Mutating a nanobody against a Leptospira Knr4/Smi1-like protein

The target is a Knr4/Smi1-like domain-containing protein from Leptospira interrogans, or possibly one domain of it. Its site spans strands, loops and a helical surface, and the binder is a 116-residue nanobody.

Target sequence: MNITNIFKNVWTIQPGTNLNTIQKIESIFKVTFPEDYKQILLWSNGGEGKVGNRYLSLWKIEELVQFNEDYQIKKYIPEIVSIGTDGGEFCYAFDYRNNSNIPNFIEVPLGDLDSNSIVTLGDKMTLVLQTWIHF

Starting nanobody: QVQLVESGGGLVQPRGSLRLSCAASGFTISYFIMSWYRQAPGKEREMVSTIGRYGSYTNYSDSVKGRFTISRDNAKNTVYLHMNSLKPEDTAVYYCNANRLRGGPWGQGTQVTVSS

Co-folded model of the target and the binder:
């Protein structure tokens, strides 16, 4: 799948990162990030835009550790790794509660960081983003 | 220590213009999405405008589209709201907000009054 089609003309493109930097952050969280997310990071390390009718702000890979602490994700739901926000009340994250290598893509309200408040969006981030464009 | 200070409000005639400023201290706005809200007497606080971290994404409520422009200057740690074609219904206290954890912080706001 061509990742750039999801973000065509809507994304504030940033310089891409590299695999070594991604692997360092993976080892800190003790997880494997999904391949589609890694391809996004290699193309644009973070960024923002309106994908369909939803605003998406993705953090730089180097910001993940600090922002998961600043948004209190690590404190309340340490088994997820937040990667960005909707610019409002929700963060978007990978849910590793069942498998450190194969997460679901989720949203959770920043005002109610509780595993019972997690909404699973799908098992592939880019497929979920495509549904935002087409629906 | 974390503080947002709004300024630039005042009394203005209809169809006039104002520029609001929101200066942040104790944190760096470049990490955060920034928003303007307003609250008229007896009404709920409502979103006016939002700007993304990089300044390229902006959003406006329908009531202000085409008249207001949000901008940011990360080097000055400041967000602006340029208000043109002001109407009496724009009368409110205007607040900025960094989309930080759990709804804060808020400043005291700046009063905008559009007279007849």
């Amino acid at each position: 799948m061509n990742i750039t089609n999801i973000f065509k003309n809507v994304w504030t493109i940033q310089p891409g990162t590299n695999l070594n930097t991604i692997q360092k952050i993976e080892s800190i969280f003790k997880v494997t990030f999904p391949e589609d997310y890694k391809q996004i990071l290699l193309w644009s390390n973070g960024g923002e835009g309106k994908v369909g009718n939803r605003y998406l702000s993705l953090w730089k890979i180097e910001e993940l550790v600090q922002f998961n602490e600043d948004y209190q994700i690590k404190k309340y739901i340490p088994e997820i790794v937040s990667i960005g926000t909707d610019g409002g009340e929700f963060c978007y994250a990978f849910d590793y509660r069942n498998n450190s290598n194969i997460p679901n893509f989720i949203e959770v309200p920043l005002g109610d960081l509780d595993s019972n408040s997690i909404v699973t969006l799908g098992d592939k981030m880019t497929l979920v983003l495509q549904t935002w464009i087409h629906f | 220590q974390v503080q947002l200070v709004e300024s630039g409000g005042g009394l203005v005639q209809p169809r006039g213009s104002l520029r609001l400023s929101c200066a942040a201290s104790g944190f760096t706005i470049s990490y955060f999405i920034m928003s303007w809200y307003r609250q008229a007497p007896g009404k709920e606080r409502e979103m006016v405008s939002t700007i993304g971290r990089y300044g390229s994404y902006t959003n406006y409520s329908d009531s202000v589209k085409g008249r207001f422009t949000i901008s940011r200057d990360n080097a000055k740690n400041t967000v602006y709201l340029h208000m043109n074609s002001l109407k009496p219904e724009d009368t409110a206290v205007y607040y900025c907000n960094a989309n930080r954890l759990r709804g804060g912080p808020w400043g005291q706001g700046t009063q905008v009054t559009v007279s007849s």

The site includes target G47, E48 and Y55 in strands, target T12, Q14, K60, G87, G88 and L110 in loops, and target E63, F67, D70 and Y71 on the helical surface. Numbering is sequential along each chain rather than by an antibody scheme, and residues not labelled as the target's are the binder's. All structures and outcomes here are computed, and none comes from an assay. Each trial mutates the best design so far, the incumbent, and is judged against it.

1. I33Q/Y57G alters two residues that rest against target Y55: I33 in CDR1, which also meets target G87, and Y57 in CDR2. Modelled with the target, the variant is seemingly a weaker binder, and the starting design remains the incumbent. No reliable pose emerges. Loss of nonpolar cover for the target's tyrosine ring is a plausible cause, but neither mutation can be blamed alone.

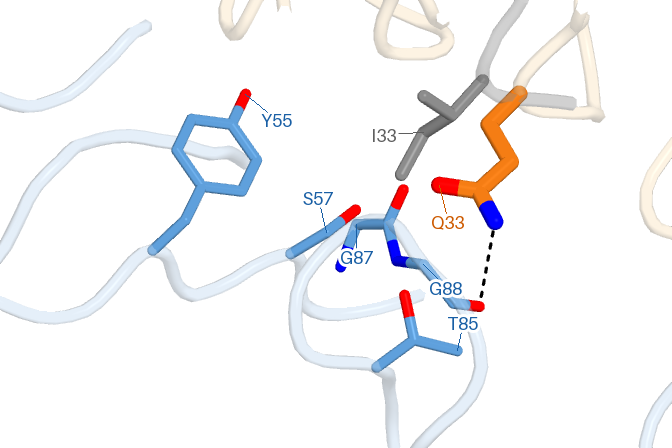
I33Q near target Y55, S57, T85 and G87, with the old side chain gray, the new one orange and target residues blue. Here and below, any dashes link polar atoms that lie close in one sampled model; the text counts only contacts that most of the models share.

2. F32Y adds a hydroxyl to a CDR1 ring that only grazes target Y71. Incorporating it is predicted to boost affinity, and the variant becomes the incumbent. Y32 now lies against target F67, while its neighbor Y31 gives up packing there. The benefit may come from a rearrangement of CDR1, since no hydrogen bond from the hydroxyl to the target appears.

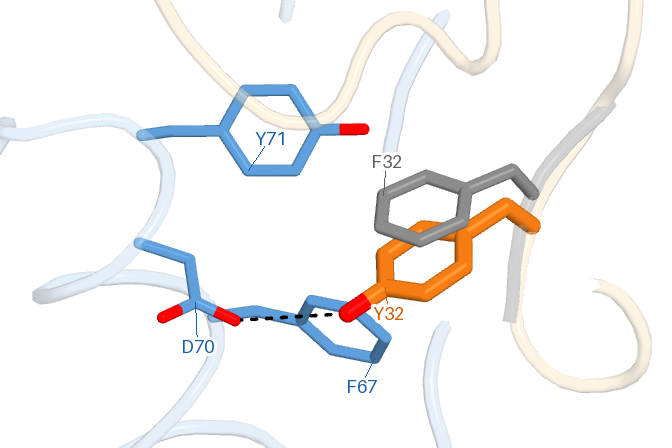
F32Y beside target F67, D70 and Y71.

3. Y31S/Y32D replaces both CDR1 tyrosines: Y31 brushes target E63 and F67, and Y32 packs against the latter. The pair improves predicted binding and is carried forward. S31 keeps the light contacts, and D32 has no steady partner on the target. Elsewhere, R100 in CDR3 settles onto target F67, and G55 and S56 in CDR2 gain backbone hydrogen bonds to target E48. A less bulky CDR1 may let the other loops seat better, though the credit cannot be divided between the mutations.

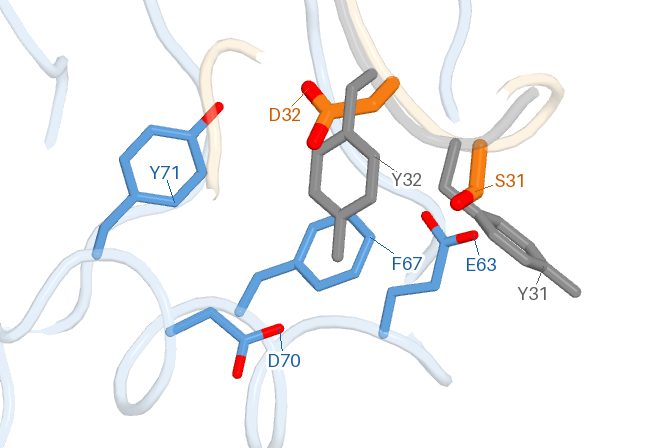
Y31S/Y32D with target E63, F67, D70 and Y71.

4. I33H puts a polar ring where isoleucine packs against target Y55 and G87. The computed call is a large loss, so I33 stays. Histidine still lies on target Y55 and hydrogen-bonds to it and to target E48. Y54 finds new contacts, but both it and G55 lose their backbone bonds to target E48. The added hydrogen bonds seem to come at the expense of a better CDR2 arrangement.

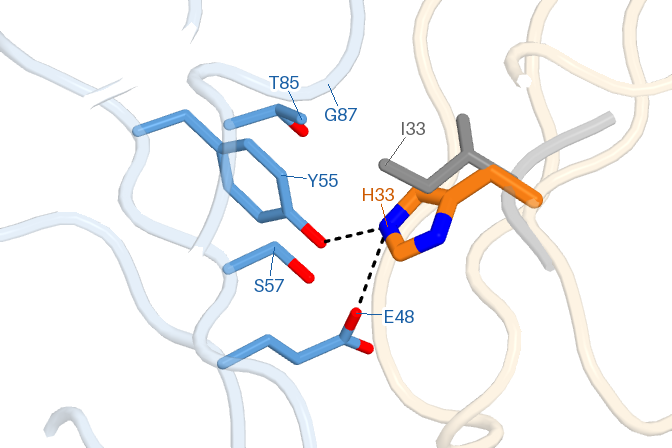
I33H among target E48, Y55, S57 and G87.

5. Y54N/Y57R removes two CDR2 rings. Y54 packs against target T12, Q14, G47 and E48, with a backbone bond to the last, while Y57 leans on target Y55. The predicted verdict is a greatly impaired binder, and the incumbent stands. The variant cannot be placed with confidence. Lost aromatic packing is a reasonable guess, but this trial does not separate the two positions.

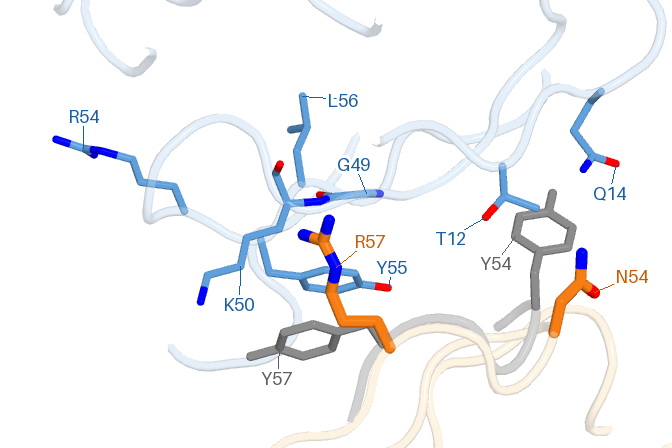
Y54N/Y57R laid onto the earlier design's pose, near target T12, Q14, R54 and Y55.

6. G52H adds a side chain to a CDR2 glycine in faint contact with target E48 and Y55. In the model this variant is a far weaker binder, and it is set aside. Histidine packs against target E48, Y55 and G87, while I33 loses its hold on the latter two and S56 loses its hydrogen bond to target T12. The ring apparently competes for space that I33 already uses well.

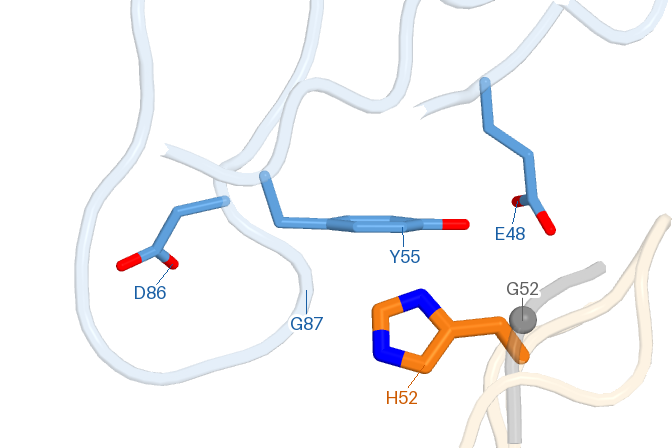
G52H with target E48, Y55, D86 and G87.

7. Y54L substitutes a branched aliphatic group for the ring lying against target T12, Q14, G47 and E48. Incorporating it is expected to reduce affinity sharply, so tyrosine is kept. Leucine retains the same partners and the backbone bond, so local contacts do not explain the result. Farther away, S31 gains contacts with target W59, F67 and Y71, while R100 loses its packing on target F67 and its salt bridge to target D70. The whole binder may have shifted unfavorably.

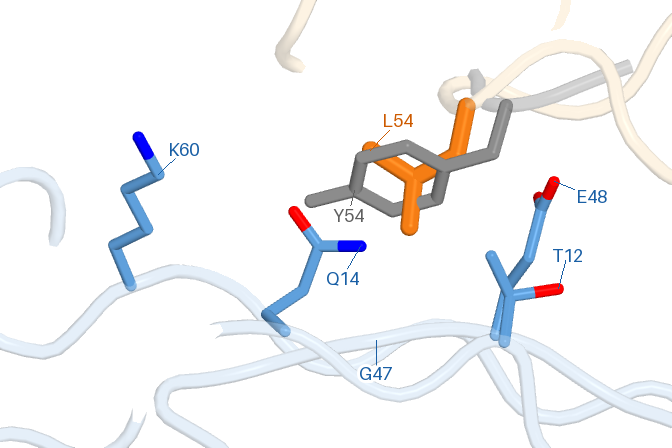
Y54L beside target T12, Q14, G47 and E48.

8. S56N/R100I changes a CDR2 serine that hydrogen-bonds to target T12 and E48, and a CDR3 arginine that lies across target F67, D70 and Y71, pairing with the aspartate's charge. Together the mutations impair predicted binding, and neither is kept. N56 bonds only to target T12, and G55 also lets go of target E48. I100 still touches target D70 and Y71, but misses target F67 and cannot form a salt bridge. Either set of losses could be responsible.

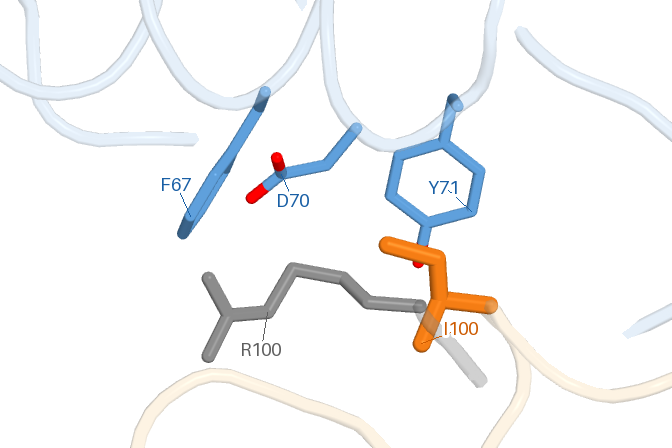
R100I with target F67, D70 and Y71.

9. Y54K places a flexible, positively charged chain where the tyrosine meets target T12, Q14, G47 and E48. The predicted binding call is a heavy loss, leaving the incumbent in place. There is no trustworthy pose from which to read contacts. Lysine might seem a natural partner for target E48, but an opposite charge nearby apparently cannot replace the ring's broad surface.

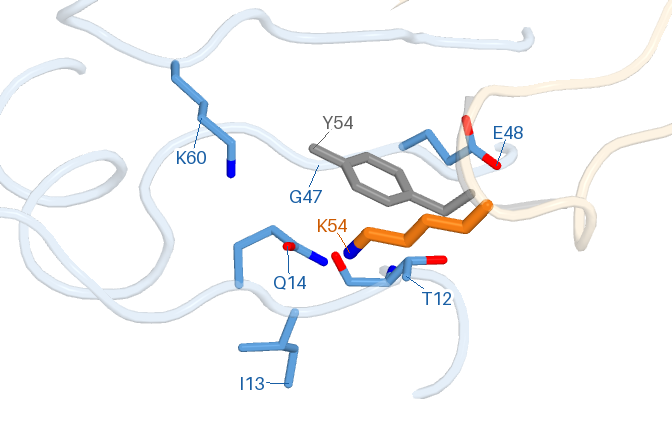
Y54K laid onto the earlier design's pose, near target T12, Q14, E48 and K60.

10. Y54D brings a short acid to that same patch of target T12, Q14, G47 and E48. The computed verdict is an impaired binder, and Y54 again stays. Aspartate hydrogen-bonds to target T12 and keeps the backbone bond to target E48, but forfeits the packing and brings like charges together. G55 and S56 lose their backbone bonds to that glutamate, and I33 leaves target G87. Repulsion may contribute, yet leucine and lysine suffer larger predicted losses, so the missing tyrosine is the likelier common cause.

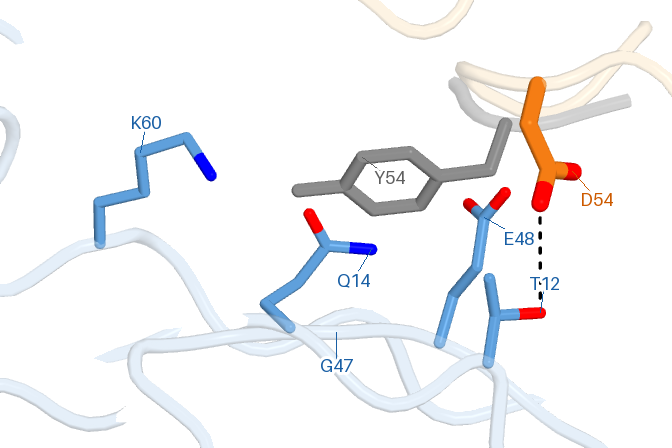
Y54D among target T12, Q14, G47 and E48.

11. D32V makes a CDR1 residue with no steady target contact hydrophobic. Modelled in the complex, the variant appears to bind much more weakly, and D32 is retained. Valine finds no lasting partner either. G55 loses its backbone bond to target E48, and R102 moves its hydrogen bond from the backbone of target G88 to that of target L110. Direct contacts offer no explanation, though an effect on loop shape is possible.

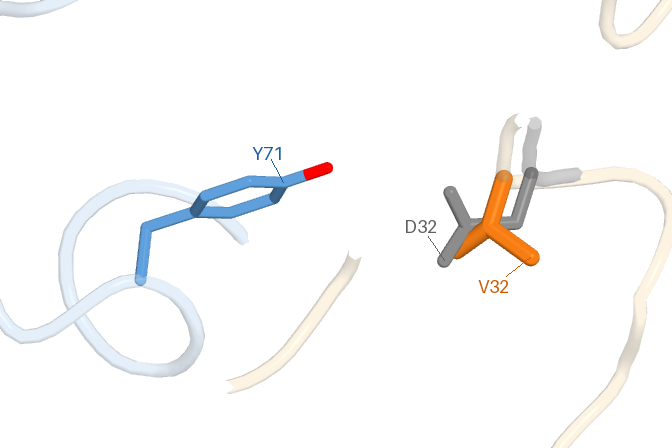
D32V shown with target Y71.

12. R102H replaces a CDR3 arginine that hydrogen-bonds to the backbone of target G88. Incorporating it is predicted to leave affinity about the same, so the incumbent holds. Histidine rests on target L110, N99 takes up a bond to target G88, and R100 gains a backbone bond to target Y71, while G55 loses its own to target E48. These exchanges probably come close to cancelling.

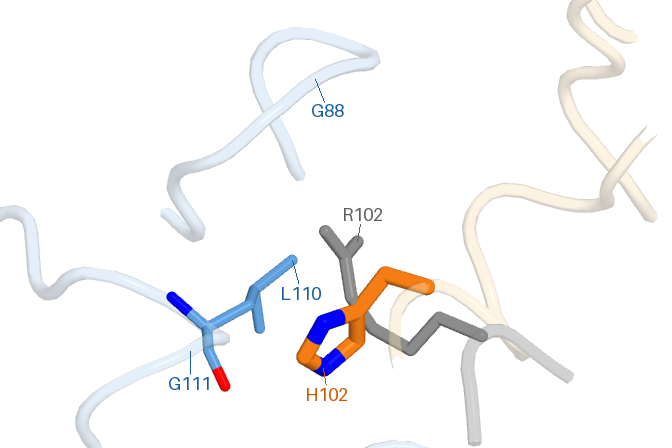
R102H beside target G88, L110 and G111.

13. R53N shortens and neutralizes a CDR2 arginine that forms a salt bridge with target E63 and a backbone bond to target E48, close to the like charge of target K60. It severely impairs modelled binding and is dropped. Asparagine keeps the backbone bond and hydrogen-bonds to target S57, while S31 and D32 reach target F67 and Y71, respectively. The salt bridge seems to outweigh both these contacts and any relief from repulsion.

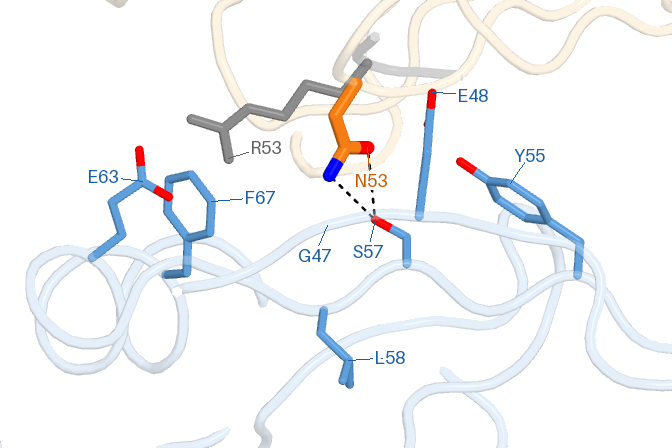
R53N with target E48, S57, E63 and F67.

14. R100A truncates the arginine that covers target F67, D70 and Y71 and forms a salt bridge with the aspartate. The computed call is a large loss, and R100 remains. Alanine reaches only target Y71. S31 picks up target W59 and F67, but Y54 slips off target T12 and G55 off target E48. Arginine probably suits this surface because its long chain can lie along aromatic rings while its tip pairs with an acid, a reading consistent with trial 8.

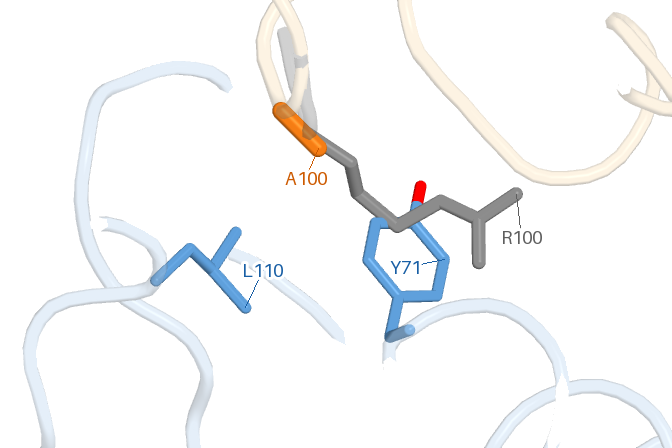
R100A near target Y71 and L110, with the old binder laid onto the new pose.

15. N99D converts an amide to a carboxylate at a CDR3 position that packs against target Y71 and hydrogen-bonds to it. The predicted verdict is an improved binder, which becomes the incumbent. Aspartate makes the same contacts, so these alone do not explain the gain. A carboxylate may accept a stronger hydrogen bond from the tyrosine hydroxyl while preserving the side chain's shape.

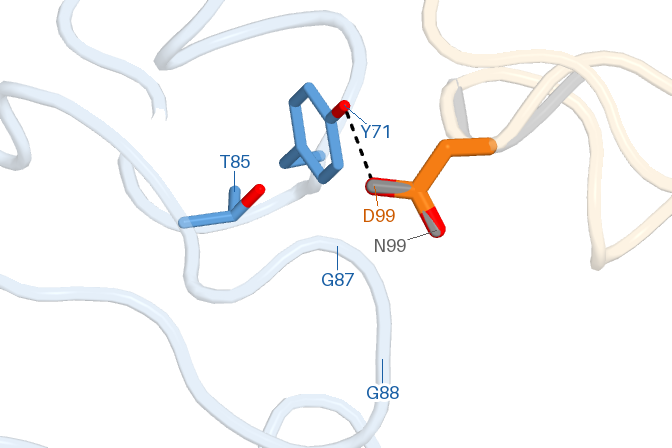
N99D with target Y71, T85, G87 and G88.

The best design overall carries Y31S/F32D/N99D relative to the start. It is predicted to bind far better than the starting nanobody, with moderate confidence in the modelled interface.

Final nanobody: QVQLVESGGGLVQPRGSLRLSCAASGFTISSDIMSWYRQAPGKEREMVSTIGRYGSYTNYSDSVKGRFTISRDNAKNTVYLHMNSLKPEDTAVYYCNADRLRGGPWGQGTQVTVSS

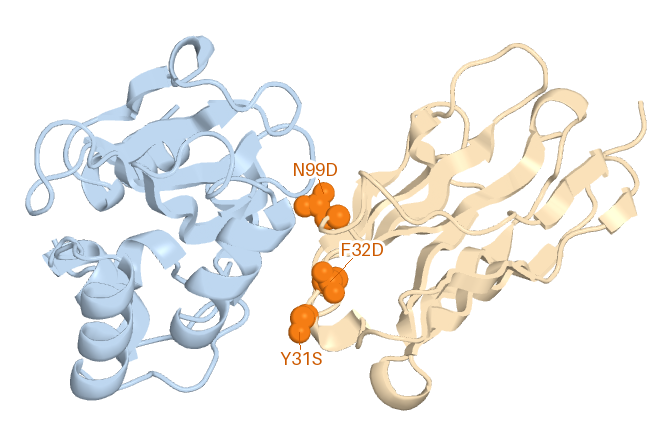
The whole final complex, with the target pale blue, the binder pale orange and side chains that differ from the start as orange spheres.

The predictions favor a binder that engages this target chiefly through CDR2 and CDR3. In CDR2, residues 53 to 56 make backbone hydrogen bonds with target E48. Around these, the preferred design has glycine at 52 to leave room, arginine at 53 to pair with target E63, and tyrosine at 54 to cover the patch around target T12 and Q14. S56 and Y57 also make contacts, although neither is tested alone. In CDR3, the predictions favor aspartate at 99 against target Y71 and arginine at 100 across target F67, D70 and Y71, while 102 accepts arginine or histidine. In CDR1, they favor nonpolar isoleucine at 33 against target Y55, preceded by the small polar pair S31 and D32.

The changes to avoid, by the same predictions, are bulk at 52, a polar ring at 33, valine at 32, replacement of Y54, and removal of either salt-bridging arginine. New contacts tend not to help when they displace the CDR2 backbone from target E48.